The target was a response regulator receiver domain-containing protein.

Target sequence: MTLPLPRILVVDDNRDAADILAELLTLHGMTARAVYGGAEAIAFAALYEPHLVLLDLGMPEVDGYAVARALRSQPGNQPYIVALTAWDDVATQVRVREAGFNRHVAKPSSLPAILRIIGEHAKVAPDGARAEEPAAPPGGQPPVAG

Starting minibinder sequence: MEIIRRYFDAAELRVFRRRVRKARDGGDPFEVEIYRIVRFLFSYFADDEEEEEELEEELVEYFEEE

Computed backbone of the complex, before any changes:
């Protein structure tokens, strides 16, 4: 019997970067999916129920602050939300917290640093709460709700 | 091959080899996939532009063998 893998959602409009990051997270023992826009992230998060979201703050058509606020407004599961940002000043820290992010990570970072944050904050409850069914990949085939 | 080890371990290189093989089977030049991998690294984890060209060359040589 194995514990369920943490579900990670990567949100970044740079499709190649998002896809590669999700593959590396999967290599390291997670279930990881990439989405490439804010609307897609909001819709998919309701079905996917991520434990942790890595969210880029610089998407040109939907800012990451708006996405975080929308995720926090959804009923039900509330993920740990990490902002990925080039900025680490006090004003950014306030805006990040006010939008509902739990943490921010300044770029450039490292894969071990990201894995450490995930290990600390995306833990799956060990008391047998969830089924072991993996989520379907994103694309043209969303999973059935329910 | 010294720069590659700073950023990637053997398991990560196997993921990248699978991506390169899949792109090649789909008809893309494998160098395009190497470029995507380098851009990913410099989007999240690296900022030393002097190493970028060397890393790209090392990855091309590494994956061209197999």
């Amino acid at each position: 019997m194995t514990l369920p893998l943490p579900r990670i959602l990567v949100v970044d409009d740079n499709r190649d970067a998002a896809d590669i990051l999700a593959e590396l997270l999967t290599l390291h023992g997670m279930t990881a999916r990439a989405v490439y826009g804010g609307a897609e992230a909001i819709a998919f998060a309701a079905l996917y129920e991520p434990h942790l979201v890595l969210l880029d703050l610089g998407m040109p058509e939907v800012d990451g602050y708006a996405v975080a606020r929308a995720l926090r407004s959804q009923p039900g599961n509330q993920p740990y939300i990490v902002a990925l940002t080039a900025w680490d000043d006090v004003a950014t820290q306030v805006r990040v917290r006010e939008a509902g992010f739990n943490r921010h990570v300044a770029k450039p970072s490292s894969l071990p640093a990201i894995l450490r944050i995930i290990g600390e904050h995306a833990k799956v409850a060990p008391d047998g709460a969830r089924a072991e069914e993996p989520a379907a990949p994103p694309g043209g085939q969303p999973p059935v709700a329910g | 091959m010294e720069i590659i080890r700073r950023y990637f371990d053997a398991a990560e290189l196997r993921v990248f080899r699978r991506r390169v093989r899949k792109a090649r089977d789909g008809g893309d030049p494998f160098e395009v996939e190497i470029y995507r991998i380098v851009r990913f690294l410099f989007s999240y984890f690296a900022d030393d532009e002097e190493e970028e060209e060397e890393l790209e060359e090392e990855l091309v040589e590494y994956f061209e063998e197999e």

All structures and changes in binding described here were predicted by computation, and none was observed experimentally.

The first round applied p.Phe45Pro to the starting design, the initial baseline. Phe45, in binder helix 3, had rested against target Ser109, Ser110, Leu111 and Ile114. The edit was predicted to impair binding severely and was discarded. The variant could not be placed reliably on the target, probably because proline both removed the aromatic ring and disturbed the helical backbone.

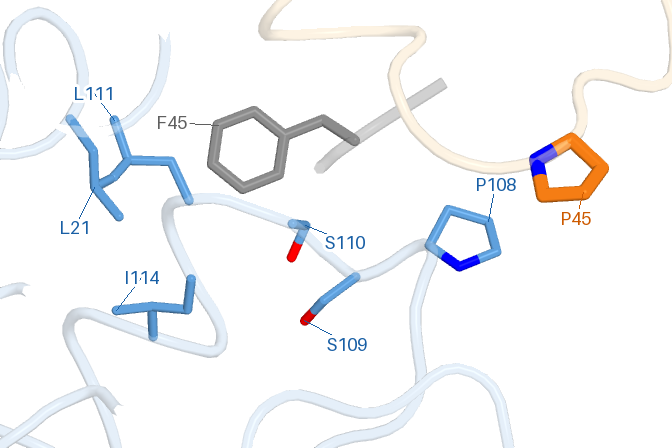
The p.Phe45Pro variant overlaid on the baseline pose (old side chain gray, new orange), with target Leu21, Pro108 to Leu111 and Ile114 in blue. These views use one predicted model apiece and draw its polar contacts as dashes; the discussion ignores those that don't recur across predictions.

Round 2 tested p.Ala11Val in binder helix 2, where alanine had touched target Leu27. The predicted effect was strongly negative, and alanine was retained. No dependable bound arrangement emerged. Valine branches close to the backbone, so it may have crowded the contact or suited the helix less well.

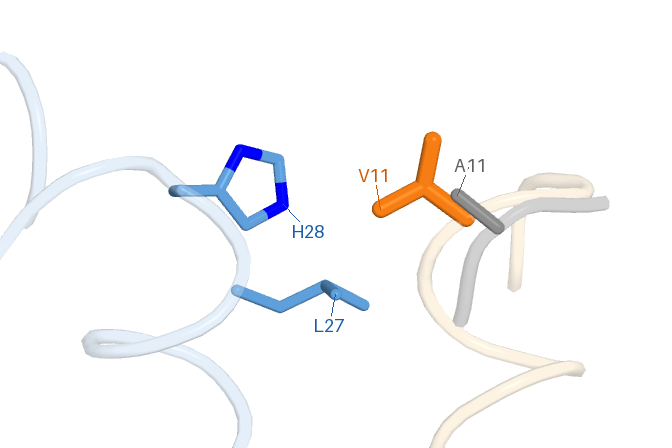
The edit p.Ala11Val beside target Leu27 and His28.

In round 3, p.Tyr44Trp changed a helix 3 residue that had hydrogen-bonded to target Asp12, contacted Ala17, Leu21, Leu84 and Lys107, and formed a backbone-to-backbone hydrogen bond with Ser109. It was predicted to impair binding and was not kept. Tryptophan still bonded to target Asp12 and reached Val10, Leu54 and Asp56, but lost Lys107 and Ser109. Binder Phe45 took over the Ser109 bond, while binder Ser43 hydrogen-bonded to target Asp12 and binder Arg19 paired with target Asp16. The larger ring probably shifted the binder into a poorer fit despite these gains.

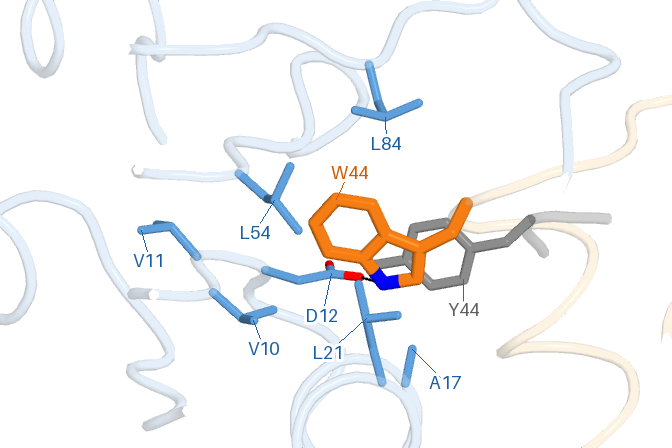
The edit p.Tyr44Trp among target residues including Val10, Asp12, Ala17, Leu21, Leu54 and Leu84.

Round 4 introduced p.Phe16Ile in helix 2, where the binder's ring had lain against target Leu24. Binding was predicted to be greatly impaired, so the baseline stood. The resulting complex was too uncertain to assign contacts. Although hydrophobic, the shorter, branched isoleucine may have been unable to cover the leucine as the ring had.

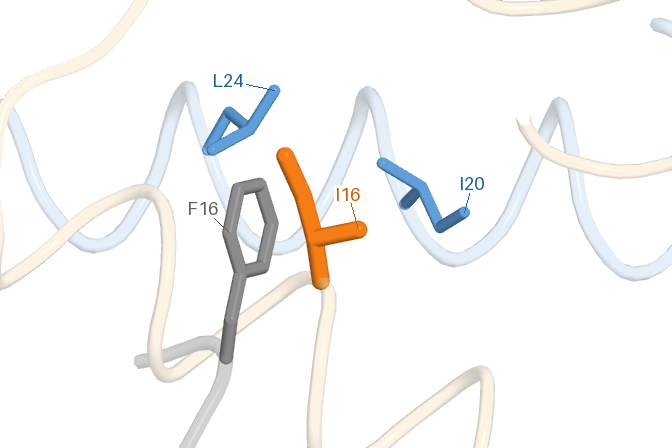
The edit p.Phe16Ile near target Ile20 and Leu24.

Binder Phe40, changed by p.Phe40Leu in round 5, had extended from helix 3 onto target Ala17, Ile20, Leu21 and Leu24. The predicted effect was strongly negative, and the edit was dropped. No trustworthy placement was obtained. This nonpolar face of a target helix probably suited a broad, flat ring better than a smaller aliphatic group.

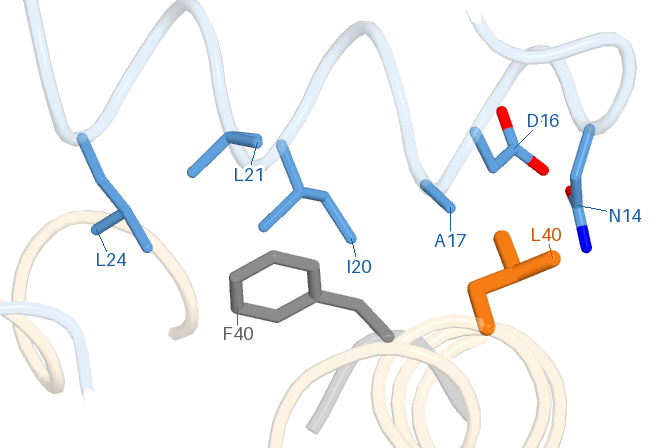
The edit p.Phe40Leu with target Asn14, Asp16, Ala17, Ile20, Leu21 and Leu24.

Round 6 made p.Phe40Trp, replacing the same ring on target Ala17, Ile20, Leu21 and Leu24. This edit was predicted to impair binding markedly and was set aside. The binder's position was unresolved. Aromatic character alone appeared insufficient, perhaps because the larger indole did not fit the available space.

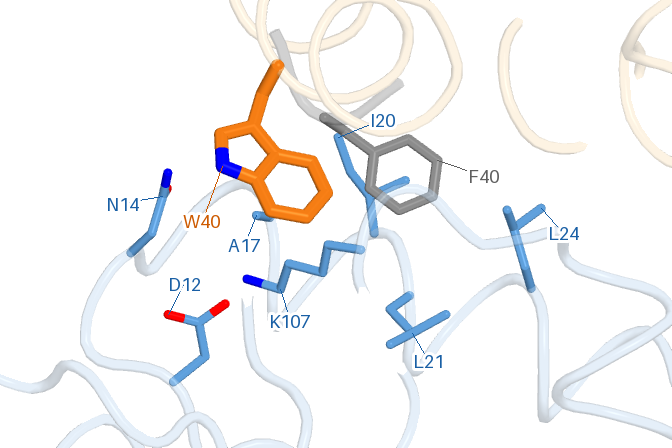
The p.Phe40Trp variant overlaid on the baseline pose, with target residues including Ala17, Ile20, Leu21 and Leu24.

In round 7, p.Phe40Ala reduced that side chain, which had spanned the same target patch, to a methyl group. The predicted effect was negative, though less so than for leucine or tryptophan, and phenylalanine stayed. Alanine reached only target Ala17 and Ile20. Binder Val15 newly touched target Glu23, binder Ile37 met target Ile20, and binder Arg19 formed a salt bridge with target Asp16. A small residue may have let its neighbors settle closer and partly compensate, which an ill-fitting larger one would not allow.

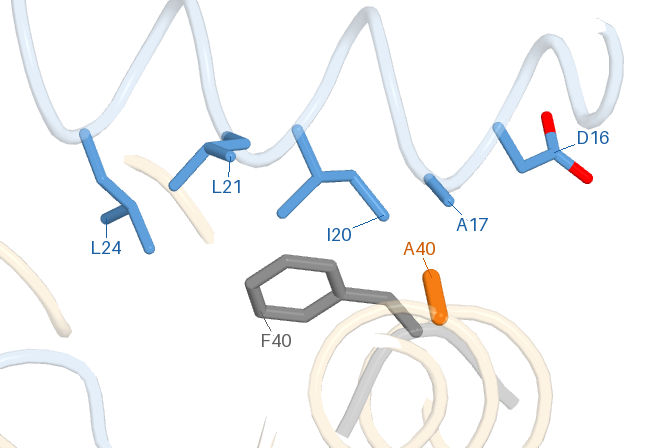
The edit p.Phe40Ala with target Asp16, Ala17, Ile20, Leu21 and Leu24.

Round 8 tested p.Tyr44Asn. The binder's tyrosine had lain among target Ala17, Leu21, Leu84 and Lys107, with hydrogen bonds to Asp12 and the Ser109 backbone. The edit was predicted to impair binding severely and was rejected. It yielded no reliable complex. Asparagine can form hydrogen bonds, but was probably too short to reach target Asp12 and too polar to replace the ring.

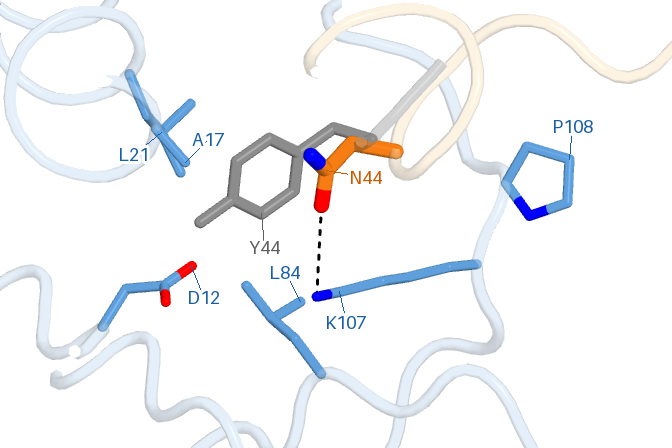
The edit p.Tyr44Asn among target Asp12, Ala17, Leu21, Leu84, Lys107 and Pro108.

Round 9 brought p.Phe45Leu, at the binder position that had covered target Ser109, Ser110, Leu111 and Ile114. Its predicted effect was negative, leaving the baseline unchanged. Leucine touched only target Ser110. Losing the hydrophobic contacts with target Leu111 and Ile114 was the likely cost of its shorter reach.

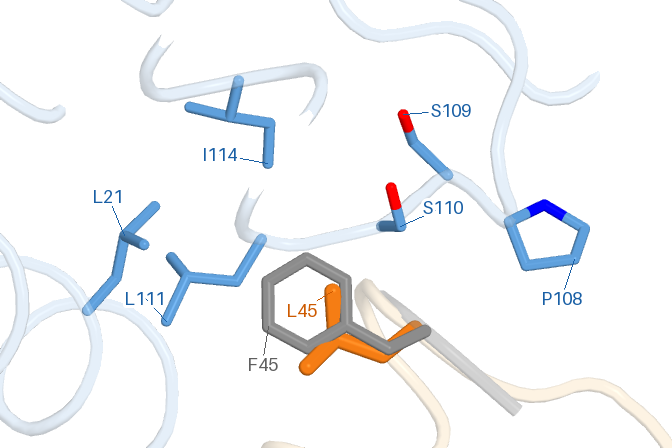
The edit p.Phe45Leu beside target Leu21, Pro108 to Leu111 and Ile114.

In round 10, p.Arg19Ala replaced a helix 2 arginine that had lain along target Ile20 and Glu23 and formed a salt bridge with the latter. Binding was predicted to be greatly impaired, and arginine was kept. The variant had no well-defined bound position. Alanine offered neither the positive charge nor the long aliphatic stem, and either loss could have mattered.

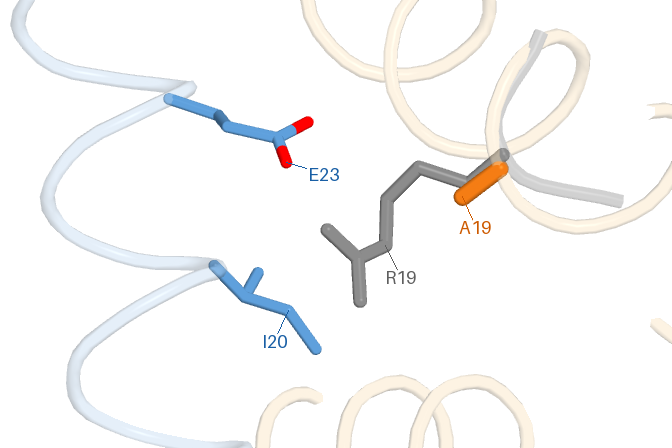
The p.Arg19Ala variant overlaid on the baseline pose, with target Ile20 and Glu23.

Round 11 introduced p.Phe45Trp where the binder's phenyl ring had met target Ser109, Ser110, Leu111 and Ile114. A strongly negative effect was predicted, and the edit was discarded. New contacts could not be assigned with confidence. Together with the leucine result, this suggested a site that leucine underfilled and tryptophan overfilled.

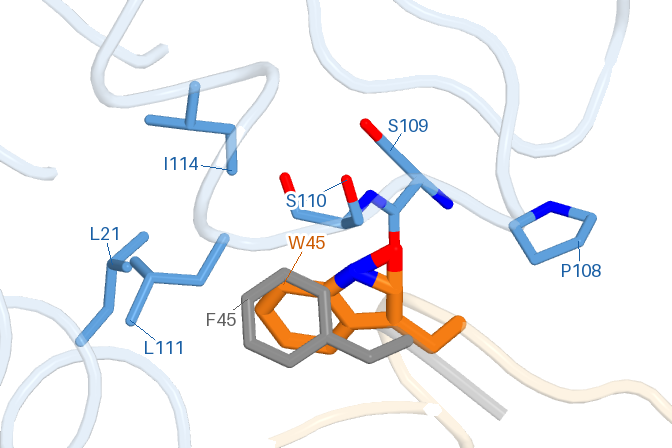
The edit p.Phe45Trp beside target Leu21, Pro108 to Leu111 and Ile114.

Binder Arg36 in helix 3 had formed a salt bridge with target Asp16, and round 12 changed it by p.Arg36Gln. The edit was predicted to impair binding substantially and was not adopted. Glutamine only grazed target Asp16, which paired with binder Arg19 instead. Binder Val15 moved from target Leu27 to Glu23, and binder Phe45 gained a backbone hydrogen bond with target Ser109. These adjustments apparently could not make up for the missing positive charge.

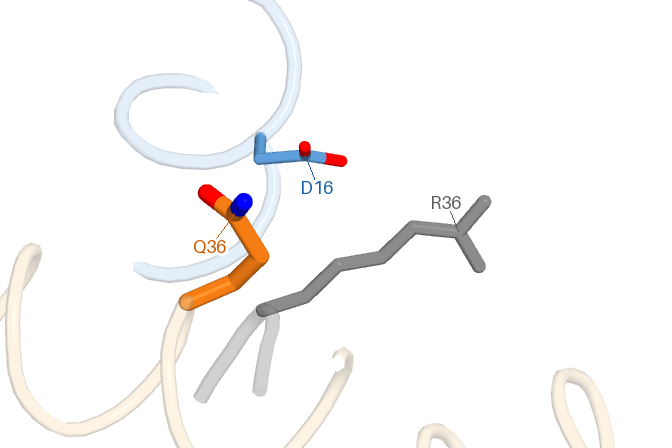
The edit p.Arg36Gln opposite target Asp16.

Round 13 tested p.Phe45Glu, replacing the helix 3 ring that had contacted target Ser109, Ser110, Leu111 and Ile114. The predicted effect was strongly negative, so phenylalanine remained. No credible binding geometry was found. A carboxylate is costly to remove from water and was probably a poor partner for the target's leucine and isoleucine.

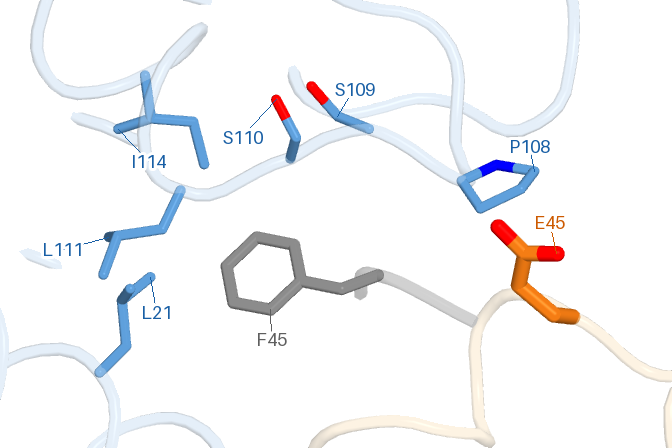
The p.Phe45Glu variant overlaid on the baseline pose, with target Leu21, Pro108 to Leu111 and Ile114.

In round 14, p.Arg36Lys replaced the binder arginine that had been salt-bridged to target Asp16. It was predicted to improve binding, and the variant became the baseline. Lysine preserved the contact and the salt bridge, while binder Phe8 came to rest on target Leu24. The contrast with glutamine suggested that positive charge mattered here. Lysine's smaller charged tip may have allowed a better fit, although the contacts did not establish why it surpassed arginine.

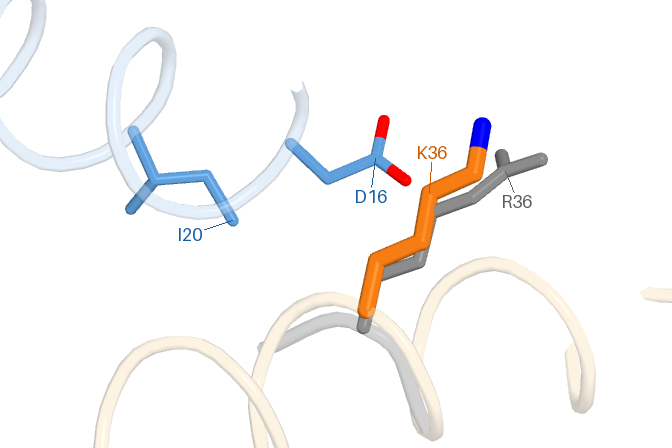
The edit p.Arg36Lys near target Asp16 and Ile20.

Round 15 applied p.Phe8Pro to the new baseline, in which this binder loop residue had touched target Leu24. Binding was predicted to be severely impaired, and the edit was dropped. The variant's placement was uncertain. Proline removed a hydrophobic ring and may also have forced the loop into an unsuitable shape.

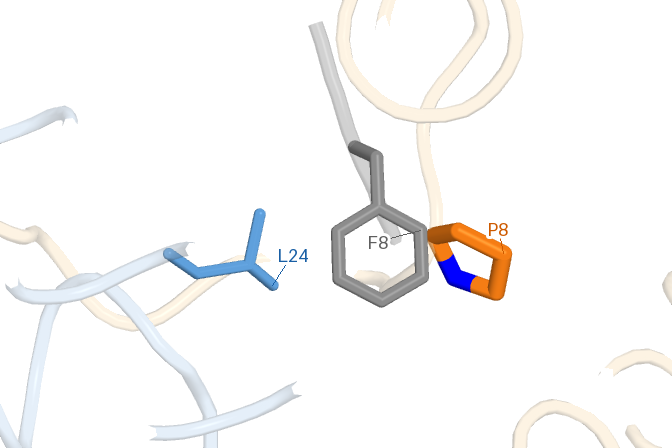
The p.Phe8Pro variant overlaid on the baseline pose, with target Leu24.

Round 16 made p.Leu41Ile in binder helix 3, where leucine had no consistent contact with the target. The predicted effect was positive, and the edit joined p.Arg36Lys in the baseline. Isoleucine likewise made no lasting target contact, and binder Phe8 lost its contact with target Leu24. The contacts did not explain the gain; altered packing within the binder, next to Phe40, was one possibility.

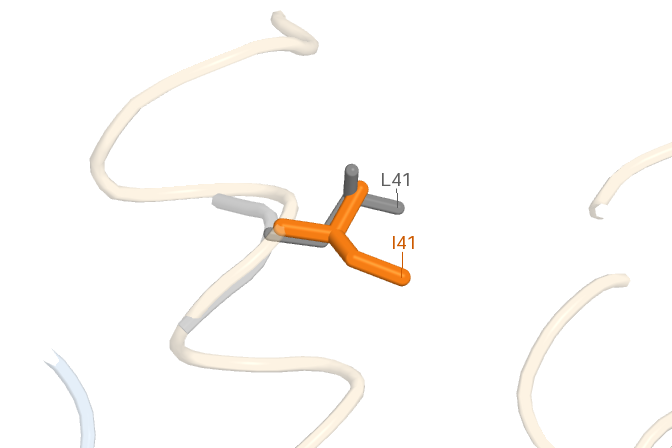
The edit p.Leu41Ile, with no target residue near enough to be drawn.

In round 17, p.Asp47Trp changed a binder loop residue that had leaned on target Pro108. The edit was predicted to impair binding greatly and was not carried forward. Tryptophan found no stable partner on the target. Binder Ala46 gained contact with target Lys107, but the backbone hydrogen bonds from binder Ser43 to target Lys107 and from binder Tyr44 to target Ser109 disappeared. The bulky residue probably pulled the end of helix 3 out of alignment with the target loop.

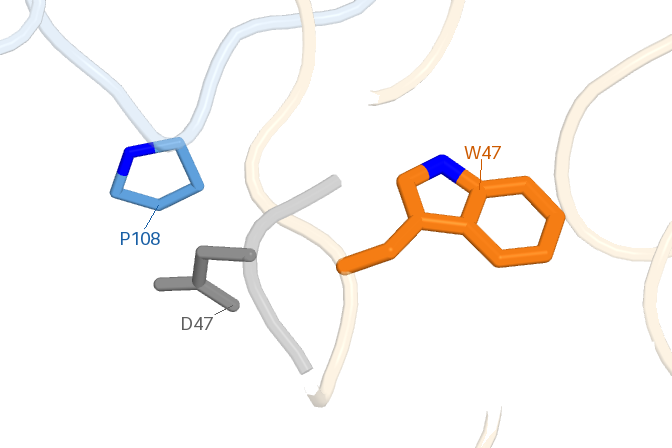
The edit p.Asp47Trp near target Pro108.

The best design overall carried p.Arg36Lys and p.Leu41Ile. Together they were predicted to improve binding greatly over the starting design, and the interface was modelled with confidence.

Final sequence: MEIIRRYFDAAELRVFRRRVRKARDGGDPFEVEIYKIVRFIFSYFADDEEEEEELEEELVEYFEEE

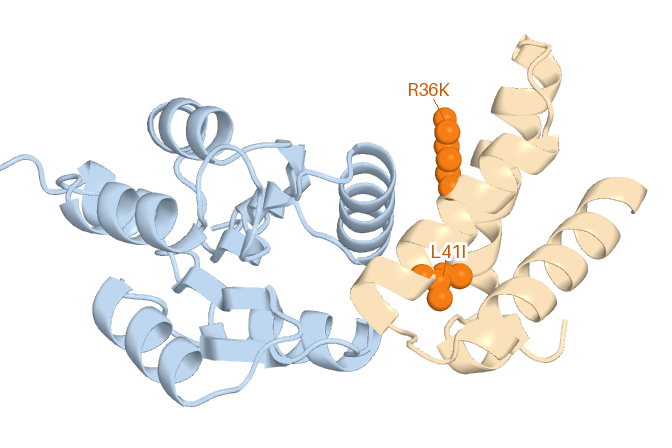
The whole final complex, with the target pale blue, the binder pale orange and the side chains from p.Arg36Lys and p.Leu41Ile as orange spheres.

For this target, the predictions favored closely fitted aromatic residues on binder helix 3: Phe40 against target Ala17, Ile20, Leu21 and Leu24, Tyr44 with its hydrogen bond to target Asp12, and Phe45 against target Leu111 and Ile114. On helix 2, they favored a small Ala11 and an aromatic Phe16, the latter on target Leu24. Binder Glu12 and Val15 also contacted target Leu24 and Leu27, with Glu12 hydrogen-bonded to target His28, but neither was varied.

Positive side chains were preferred opposite the target's acids, with binder Arg19 facing Glu23 and binder Lys36 facing Asp16. Isoleucine was preferred to leucine at binder position 41 despite lacking a steady target contact. The predictions disfavored enlarging or shrinking the helix 3 aromatics, removing either positive charge, and placing valine at binder position 11, isoleucine at 16, glutamate at 45 or proline at 8 or 45. They also favored keeping binder Asp47 over a bulky tryptophan, preserving the backbone hydrogen bonds to target Lys107 and Ser109.